# Nanobody design against a T9SS type A sorting domain

The surface covered by the nanobody consisted mostly of β-strands, with a few residues from neighbouring loops, and it mixed hydrophobic, polar and charged side chains. It belonged to a T9SS type A sorting domain-containing protein from Bacteroidota. Every structure and binding effect described here was predicted by computation, not measured.

Target sequence: MFAKTKTTTFIDNLTVEVDDIVPSPLHVVLLSEDGKICCKTQKLISTASTSFCIEGLSELPYGVYTLQCIQGDEMVECKAVKRV

Starting nanobody: QVQLVESGGGSVQAGGSLRLSCAASGNISSVSVWGWFRQGPGKEREGVASIIRLLGIPYYTDSVKGRFTISQDNAKNTIYLQMNSLKPEDTAMYFCAGRRASGSFRLLGVDYDYWGRGTQVTVSS

Co-folded model of the target and the binder:
């Protein structure tokens, strides 16, 4: 799994850990339970292991979210829970 | 459960075109990625094209890039494969497949969860 969330719950931000350096950009999408895009970002990963923070999530409703990470021809999905 | 039904296969001469359709029914919201695979005579099944359902981002195997186009119509729960400039090596049984969101996987790898029965494409020289 080339990317994952640091924790399974969040309030205001969600930290993503990335295990590989590849020449392809990392696409990150946060989806609500009904499949709406809540956040979409693109990062270039320049080190063998790194993390970054998705911020601005304080106004999202309480519930279950899906993080999609796409890099090159690979995709990973993780669940995360917005808590109060 | 998701059911996938392919159509649009047939016979065509080299240089011709065909358009495949795959209609999905059931719990389509569980499908993260869907696309087209093929298995030629004496060959293993291989990924041809896939599309990330919610983002609309397509991926193609090198041998079809520039000739094949995957698209989706979410109102009809259908994906298409427009195949242009067909070659005899494109002859295969073409399968529609869908993948649930679970862990990591390759977008053109054969580790998909739902499979159609296939539609035959035959390209004569």
């Amino acid at each position: 799994m080339f990317a994952k969330t640091k924790t399974t719950t969040f309030i205001d931000n969600l930290t993503v850990e990335v295990d590989d350096i590849v020449p392809s950009p990392l696409h990150v999408v946060l989806l609500s339970e009904d499949g709406k895009i809540c956040c979409k970002t693109q990062k270039l990963i320049s080190t063998a292991s790194t993390s970054f923070c998705i911020e601005g999530l304080s106004e999202l409703p309480y519930g279950v979210y899906t993080l999609q990470c796409i890099q090159g021809d690979e995709m990973v999905e993780c669940k995360a829970v917005k808590r109060v | 459960q998701v059911q996938l039904v392919e159509s649009g296969g047939g016979s065509v001469q080299a240089g011709g075109s065909l358009r495949l359709s795959c209609a999905a029914s059931g719990n389509i919201s569980s499908v993260s990625v869907w696309g087209w695979f093929r298995q030629g005579p004496g060959k293993e099944r291989e990924g041809v094209a896939s599309i990330i359902r919610l983002l609309g981002i397509p991926y193609y195997t090198d041998s079809v890039k520039g000739r094949f186009t995957i698209s989706q119509d979410n109102a009809k729960n259908t994906i298409y494969l427009q195949m242009n400039s067909l070659k005899p090596e494109d002859t295969a049984m073409y399968f529609c497949a869908g993948r649930r969101a679970s862990g990591s996987f390759r977008l053109l790898g054969v580790d998909y969860d739902y499979w159609g029965r296939g539609t035959q494409v035959t390209v004569s020289s």

Residues are numbered sequentially along each chain, not by an antibody scheme. Mutations always refer to the nanobody. Each step was made on the best design so far, called the current lead, and compared with it. The first lead was the starting nanobody, which could not be placed on the target with confidence.

## Step 1: S32A+F105L+L107G

S32A in CDR1, together with F105L+L107G in CDR3, was predicted to weaken binding. All three mutations made side chains smaller. Neither this variant nor the starting design had a reliable position on the target, so contacts could not explain the difference. The starting design remained the current lead.

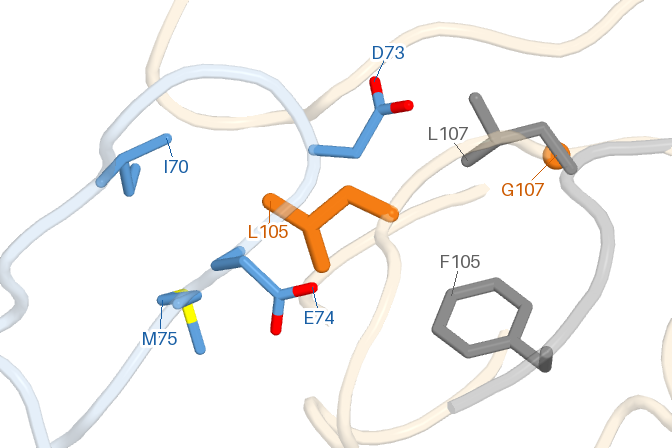
F105L+L107G near target I70, D73, E74 and M75, with the old binder laid onto the new pose, old side chains in gray, new ones in orange and target residues in blue. These views use one predicted model apiece and draw its polar contacts as dashes; the text counts only contacts that most of the models share.

## Step 2: S32I+L55F+L107F

The predicted effect of S32I+L55F+L107F was negative. Each CDR received a larger hydrophobic side chain, but the placement of the nanobody stayed too uncertain to interpret. The mutations were dropped.

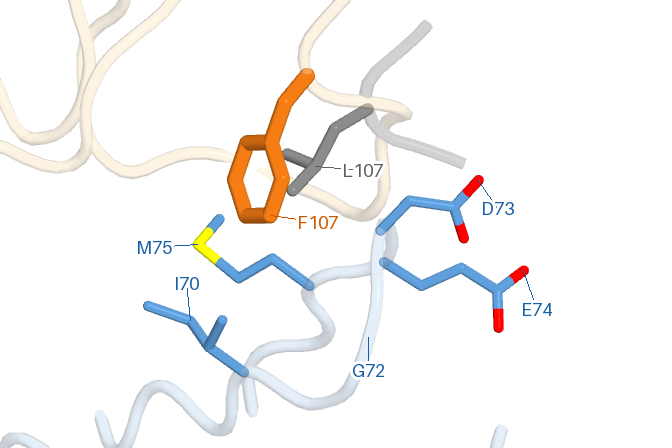
L107F beside target I70 and G72 to M75.

## Step 3: L54S

L54S, alone in CDR2, was predicted to strengthen binding greatly. The nanobody now took up a well-defined position, with S54 resting against target L31 and forming a hydrogen bond to target Q68.

As the only mutation, L54S could be credited with the gain. A likely reason was that serine's small side chain fitted beside the glutamine and offered it a hydroxyl group, whereas leucine needed more room and could make no such bond. This variant became the current lead.

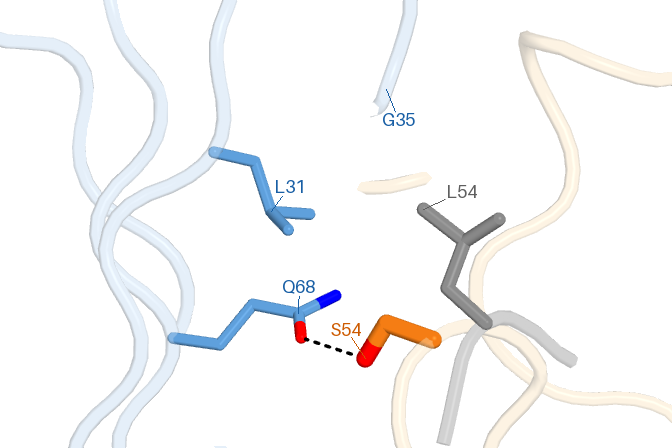
L54S with target L31, G35 and Q68.

## Step 4: S32R+L55I+I57L

S32R+L55I+I57L had a positive predicted effect. Binder S32 had only grazed target Q68, M75 and E77, whereas the longer R32 lay against E77 and formed a salt bridge with it. In CDR2, the exchanges between leucine and isoleucine kept position 55 on target V29 and position 57 on target H27.

The new charge pair was the most visible change, although its share of the gain could not be separated from that of the reshaped CDR2 side chains. All three mutations were carried forward.

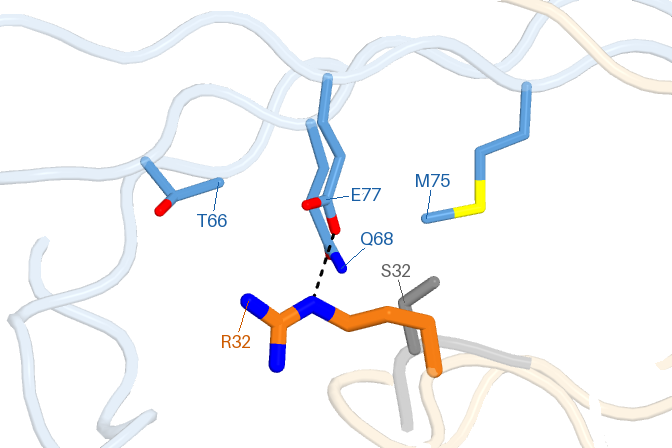
S32R among target T66, Q68, M75 and E77.

## Step 5: Y59M+S104L+L107F

Binding was predicted to weaken with Y59M+S104L+L107F. Binder Y59 had covered the target loop at G72 and D73, but methionine hardly reached G72. Binder S104 had hydrogen-bonded to target E74 and touched V76, while leucine lay against target F2 and E74 without that bond. F107 kept the contacts of L107 and added target I70 and E74.

Elsewhere, binder I55 came off target V29 and binder L57 came off target H27. The extra bulk in CDR3 may have cost more in CDR2 packing than it gained locally. The current lead stayed as it was.

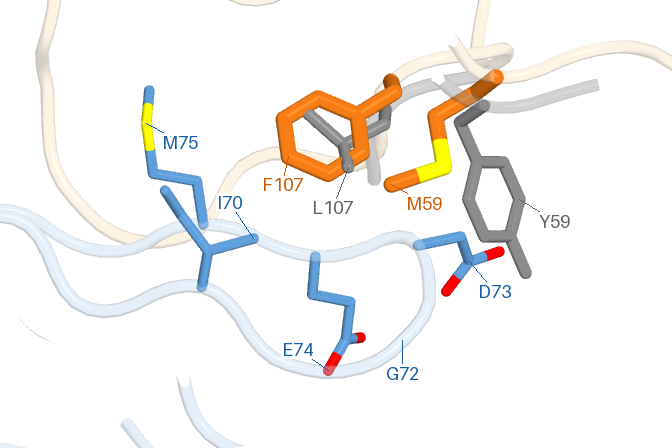
Y59M+L107F around target I70 and G72 to M75.

## Step 6: I55R

For I55R, the predicted effect was strongly negative. Isoleucine had sat against target V29, and with arginine the nanobody could no longer be placed reliably. A long, charged side chain was probably a poor partner for this hydrophobic spot, and the nearby target K40 may have added repulsion. I55 was retained.

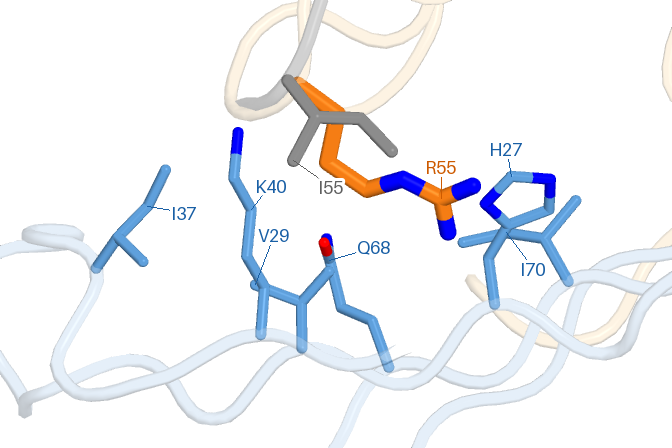
I55R laid onto the earlier design's pose, near target H27, V29, K40 and I70.

## Step 7: R32L+L57K+F105R

R32L+L57K+F105R was predicted to weaken binding considerably. Binder L32 still touched target E77 but could not form the salt bridge, and K57 found no lasting contact where leucine had met target H27. Binder R105 kept the backbone hydrogen bond to target M75 but lost the phenylalanine's packing against it.

Binder R99 picked up a salt bridge to target E77 and a hydrogen bond to the M75 backbone, and binder L107 reached target E74. These gains evidently did not make up for the losses, and the variant was set aside.

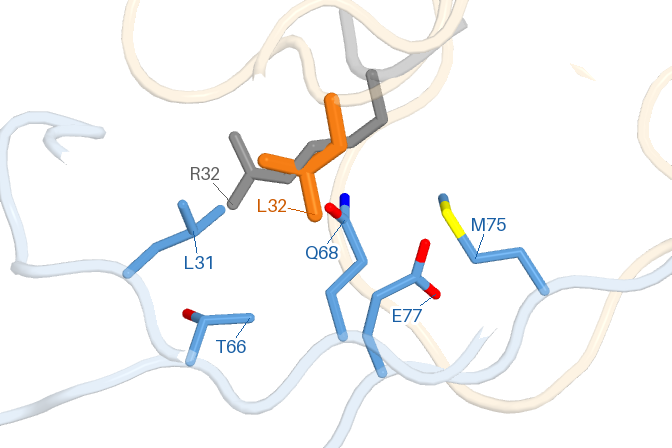
R32L with target L31, T66, Q68, M75 and E77.

## Step 8: A101V+G103N

The predicted effect of A101V+G103N was about neutral. Valine extended the contact of binder position 101 from target E77 to M75 as well, and binder Y59 gained a contact with target I70. Like the glycine before it, N103 only skimmed the target. The added packing brought no clear benefit, so the current lead was unchanged.

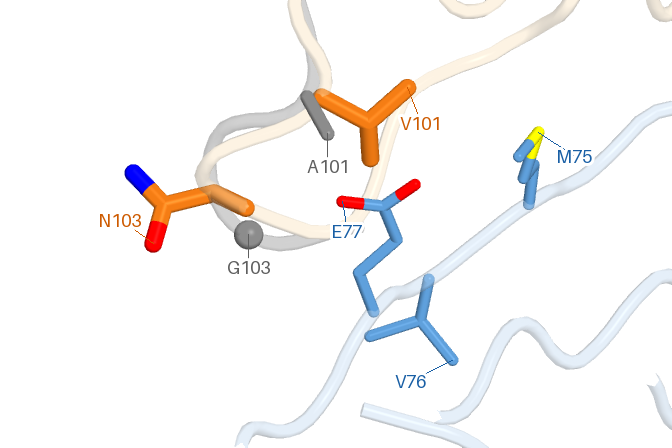
A101V+G103N alongside target M75, V76 and E77.

## Step 9: R32S+G103T+F105G

With R32S+G103T+F105G, the predicted effect was negative. Binder S32 made a hydrogen bond to target E77 in place of arginine's salt bridge and packing, and T103 made little contact. G105 lost both the packing and the backbone hydrogen bond that F105 had made with target M75.

The backbone bond to target D73 also passed from binder L107 to R106, which lost its salt bridge to that aspartate, and binder S104 left target V76. The flexibility of glycine may have let CDR3 slip along the target. None of the mutations was kept.

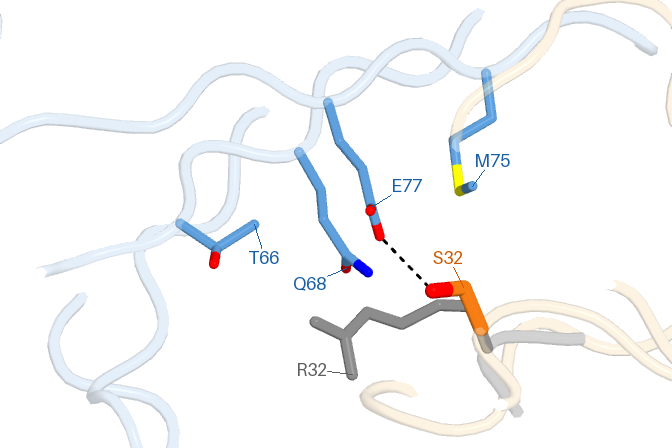
R32S near target T66, Q68, M75 and E77.

## Step 10: R32N+A101N+G103D

R32N+A101N+G103D had a large negative predicted effect. Binder R32 and A101 had both rested on target E77, with G103 close by, but the variant had no dependable placement. Removing a positive charge and adding a negative one near a glutamate was a plausible cause, though no contacts were available to confirm it. The current lead stood.

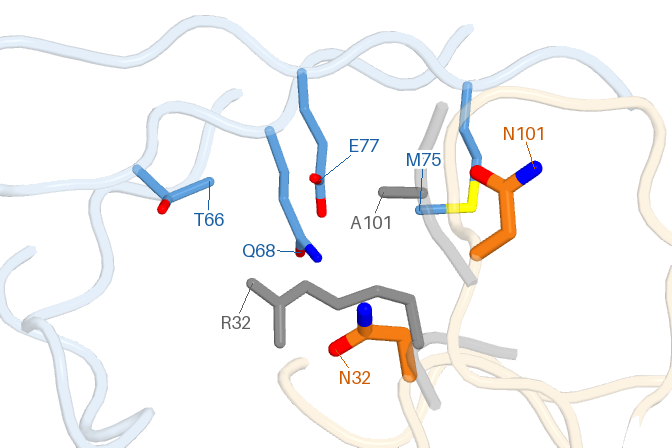
R32N+A101N with target T66, Q68, M75 and E77.

## Step 11: L57V+Y59I+S104G

L57V+Y59I+S104G was predicted to weaken binding sharply. Each side chain became smaller and lost contact: V57 no longer held target H27, I59 only brushed target D73, and G104 gave up target E74 and V76.

The whole nanobody shifted, bringing its S54 to target V29 and K40 and moving its I55 from target V29 to I70. Binder A101 left target E77, and the backbone bond between binder F105 and target M75 disappeared. The replaced residues seemed to have helped, as a group, to set the nanobody's orientation, and they stayed in the current lead.

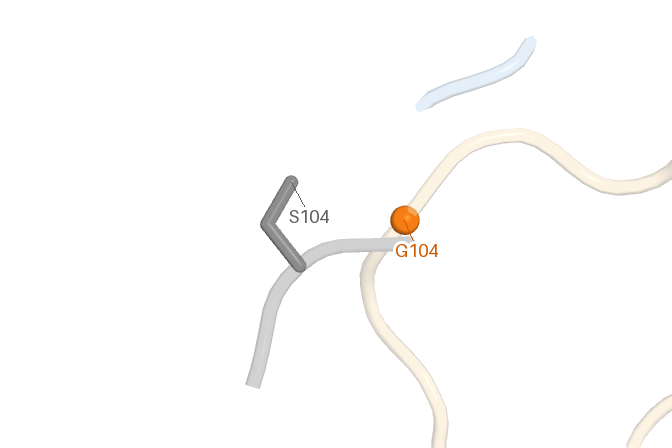
S104G with the old binder laid onto the new pose and no target residue near enough to be drawn.

## Step 12: S104T+F105A

Binding was predicted to strengthen with S104T+F105A. Binder T104 stayed against target V76 but lacked serine's hydrogen bond to E74. A105 kept the backbone hydrogen bond with target M75 while giving up the ring's packing. Contacts of binder A101 with target E77 and of binder L107 with target M75 also faded.

These losses did not explain the gain, but the result suggested that backbone pairing at position 105 needed no aromatic ring. Both mutations entered the current lead, in which binder G103 also made a backbone hydrogen bond with target E77.

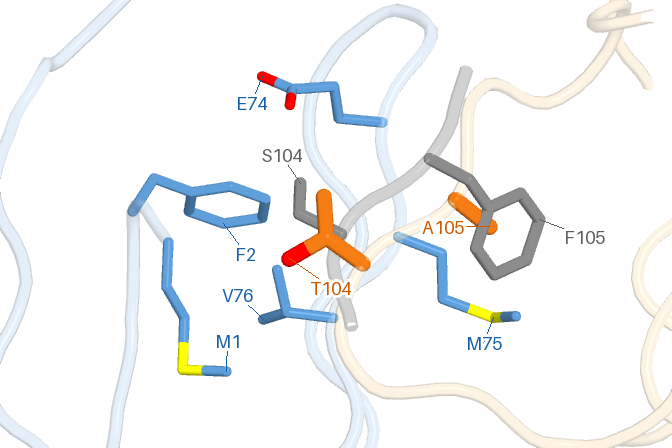
S104T+F105A beside target M1, F2 and E74 to V76.

## Step 13: Y59D+T104E+R106N

The predicted effect of Y59D+T104E+R106N was strongly negative. D59 replaced the tyrosine's packing with a negative charge next to target D73. E104 kept contact with target V76 and hydrogen-bonded to the backbone of target M1, but its charge sat close to target E74. N106 lost the salt bridges that arginine had made with target D73 and E74.

All three mutations made the binder more negative opposite an acidic patch, so electrostatic mismatch was the likely explanation. They were discarded.

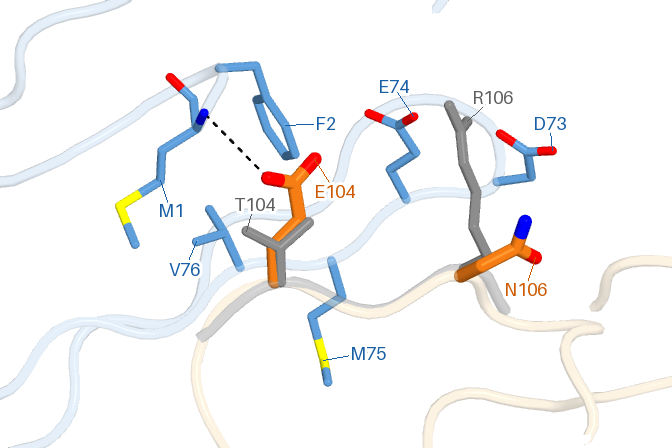
T104E+R106N with target M1, F2 and D73 to V76.

## Step 14: I55S+A101G+S102N

I55S+A101G+S102N was predicted to weaken binding greatly, and it left the nanobody without a reliable position. Binder I55 had nestled against target H27 and V29, whereas A101 and S102 had scarcely met target E77. The loss of isoleucine was therefore the main suspect, in keeping with step 6, although the CDR3 mutations may have contributed. The current lead was kept.

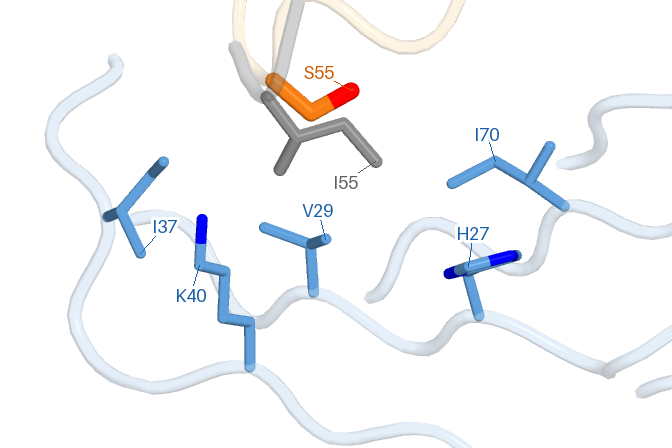
I55S near target H27, V29, I37, K40 and I70.

## Step 15: R32K+L57K+G103T

For R32K+L57K+G103T, the predicted effect was large and negative. K32 kept the positive charge but made no salt bridge to target E77, hinting that arginine's reach and broad guanidinium group mattered too. K57 failed to hold target H27. T103 touched target M1 but lost glycine's backbone bond with E77, and binder R106 lost its salt bridges to target D73 and E74. With losses in every CDR, no one mutation could be blamed, and none was adopted.

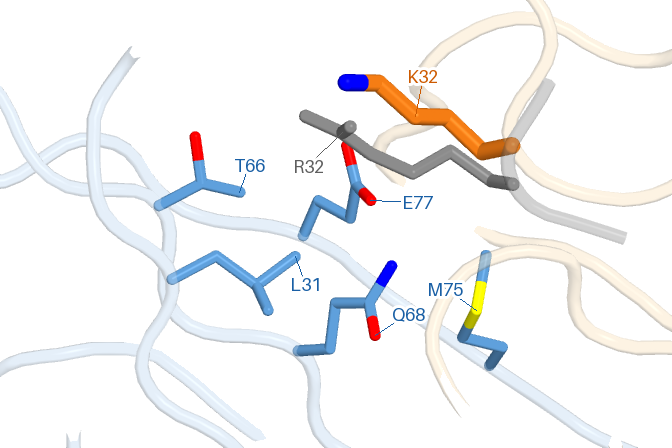
R32K among target L31, T66, Q68, M75 and E77.

## Step 16: I52V+A101V+G103N

I52V+A101V+G103N was predicted to strengthen binding. Binder V52 kept contact with target I70 and added M75. V101 lay against target M75 and E77, where alanine had hardly reached E77. N103 preserved the backbone bond with target E77 and also touched target M1. Binder L107 regained target M75, although T104 eased off target V76 and R32 came near the positive charge of target K79.

Closer hydrophobic packing around target M75 was a plausible source of the gain. A101V+G103N had been neutral in step 8, so the difference could have come from I52V, from the intervening S104T+F105A, or from their combination. The variant became the current lead.

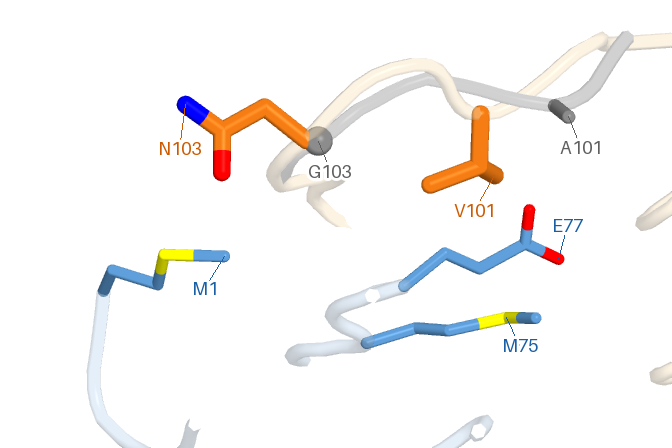
A101V+G103N with target M1, M75 and E77.

## Step 17: L57K+V101E+T104S

L57K+V101E+T104S had a strongly negative predicted effect. K57 touched target H27 but lost leucine's contact with I70. E101 gave up target M75 and put a negative charge against target E77, while S104, like threonine, made only slight contact. Binder V52 also left target M75, and S54 left target L31.

New hydrogen bonds, from binder Y59 to target G72 and from binder S102 to target E77, apparently could not offset the repulsion and lost packing. The current lead did not change.

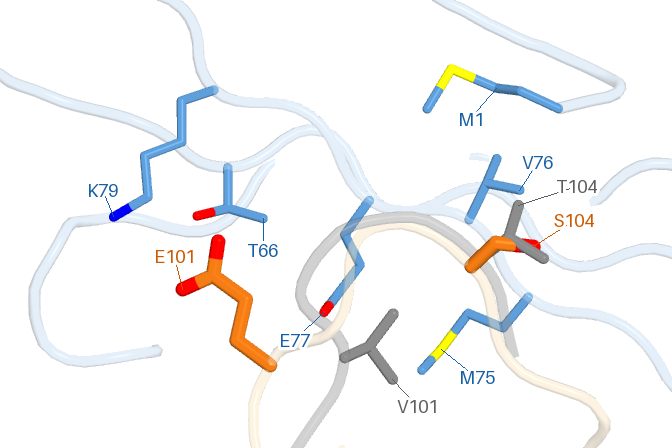
V101E+T104S near target M1, M75, V76, E77 and K79.

## Step 18: R32S+V52I+I55L

R32S+V52I+I55L, which restored three starting residues, was predicted to weaken binding. S32 avoided the like charge of target K79 but traded the E77 salt bridge for a hydrogen bond. I52 kept target I70 without M75, and L55 kept target V29 without H27. Binder L57 also lost target I70, and V101 lost target M75. The result suggested that side-chain shape could matter even among similar hydrophobic residues, though R32S may have accounted for the decline. The reversions were not kept.

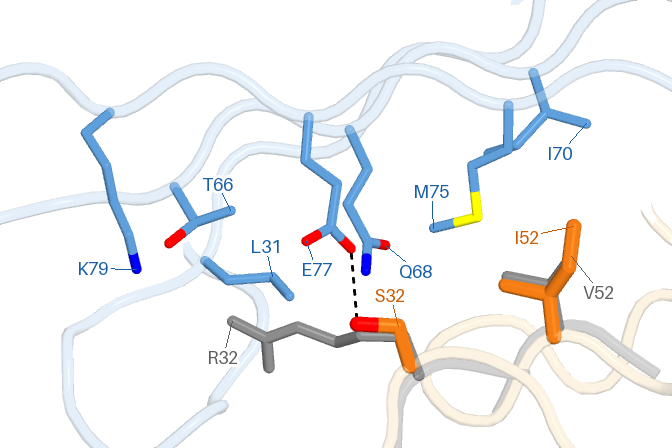
R32S+V52I with target Q68, I70, M75, E77 and K79.

## The resulting design

The best design overall came from step 16 and carried S32R+I52V+L54S+L55I+I57L+A101V+G103N+S104T+F105A. It was predicted to bind far more strongly than the starting nanobody, with a confidently modelled interface.

Final sequence: QVQLVESGGGSVQAGGSLRLSCAASGNISSVRVWGWFRQGPGKEREGVASIVRSIGLPYYTDSVKGRFTISQDNAKNTIYLQMNSLKPEDTAMYFCAGRRVSNTARLLGVDYDYWGRGTQVTVSS

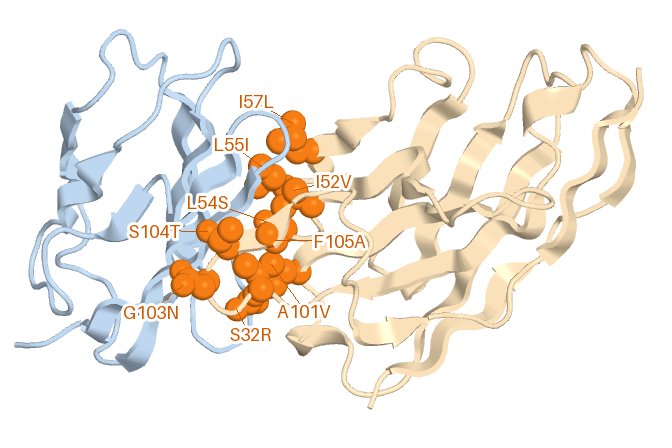
The whole final complex, with the target in pale blue, the binder in pale orange and the side chains that differ from the start as orange spheres.

## What this target wants from a binder

In CDR2, the predictions favored a small hydrogen-bonding residue, serine, at position 54 beside target L31 and Q68. This was the only gain traced to a single mutation. Around it they favored aliphatic side chains, V52, I55 and L57, over target H27, V29, I70 and M75, with the ring of binder Y59 on target G72 and D73. Binder V33, V101 and L107 completed the hydrophobic cover of target M75.

Along the acidic stretch, the predictions favored arginine at binder position 32 for target E77 and at 106 for target D73. They also favored a CDR3 whose backbone paired with the target's, through positions 103, 105 and 107 opposite E77, M75 and D73, respectively. Alanine was enough at 105, whereas the variant with glycine there lost that pairing.

The predictions disfavored acidic residues at binder positions 59, 101, 103 and 104, charged or polar replacements for I55, lysine at 57, and giving up R32 or Y59. Apart from I55R, these changes were all tested alongside others, so they are best read as patterns to avoid, with their individual effects unresolved.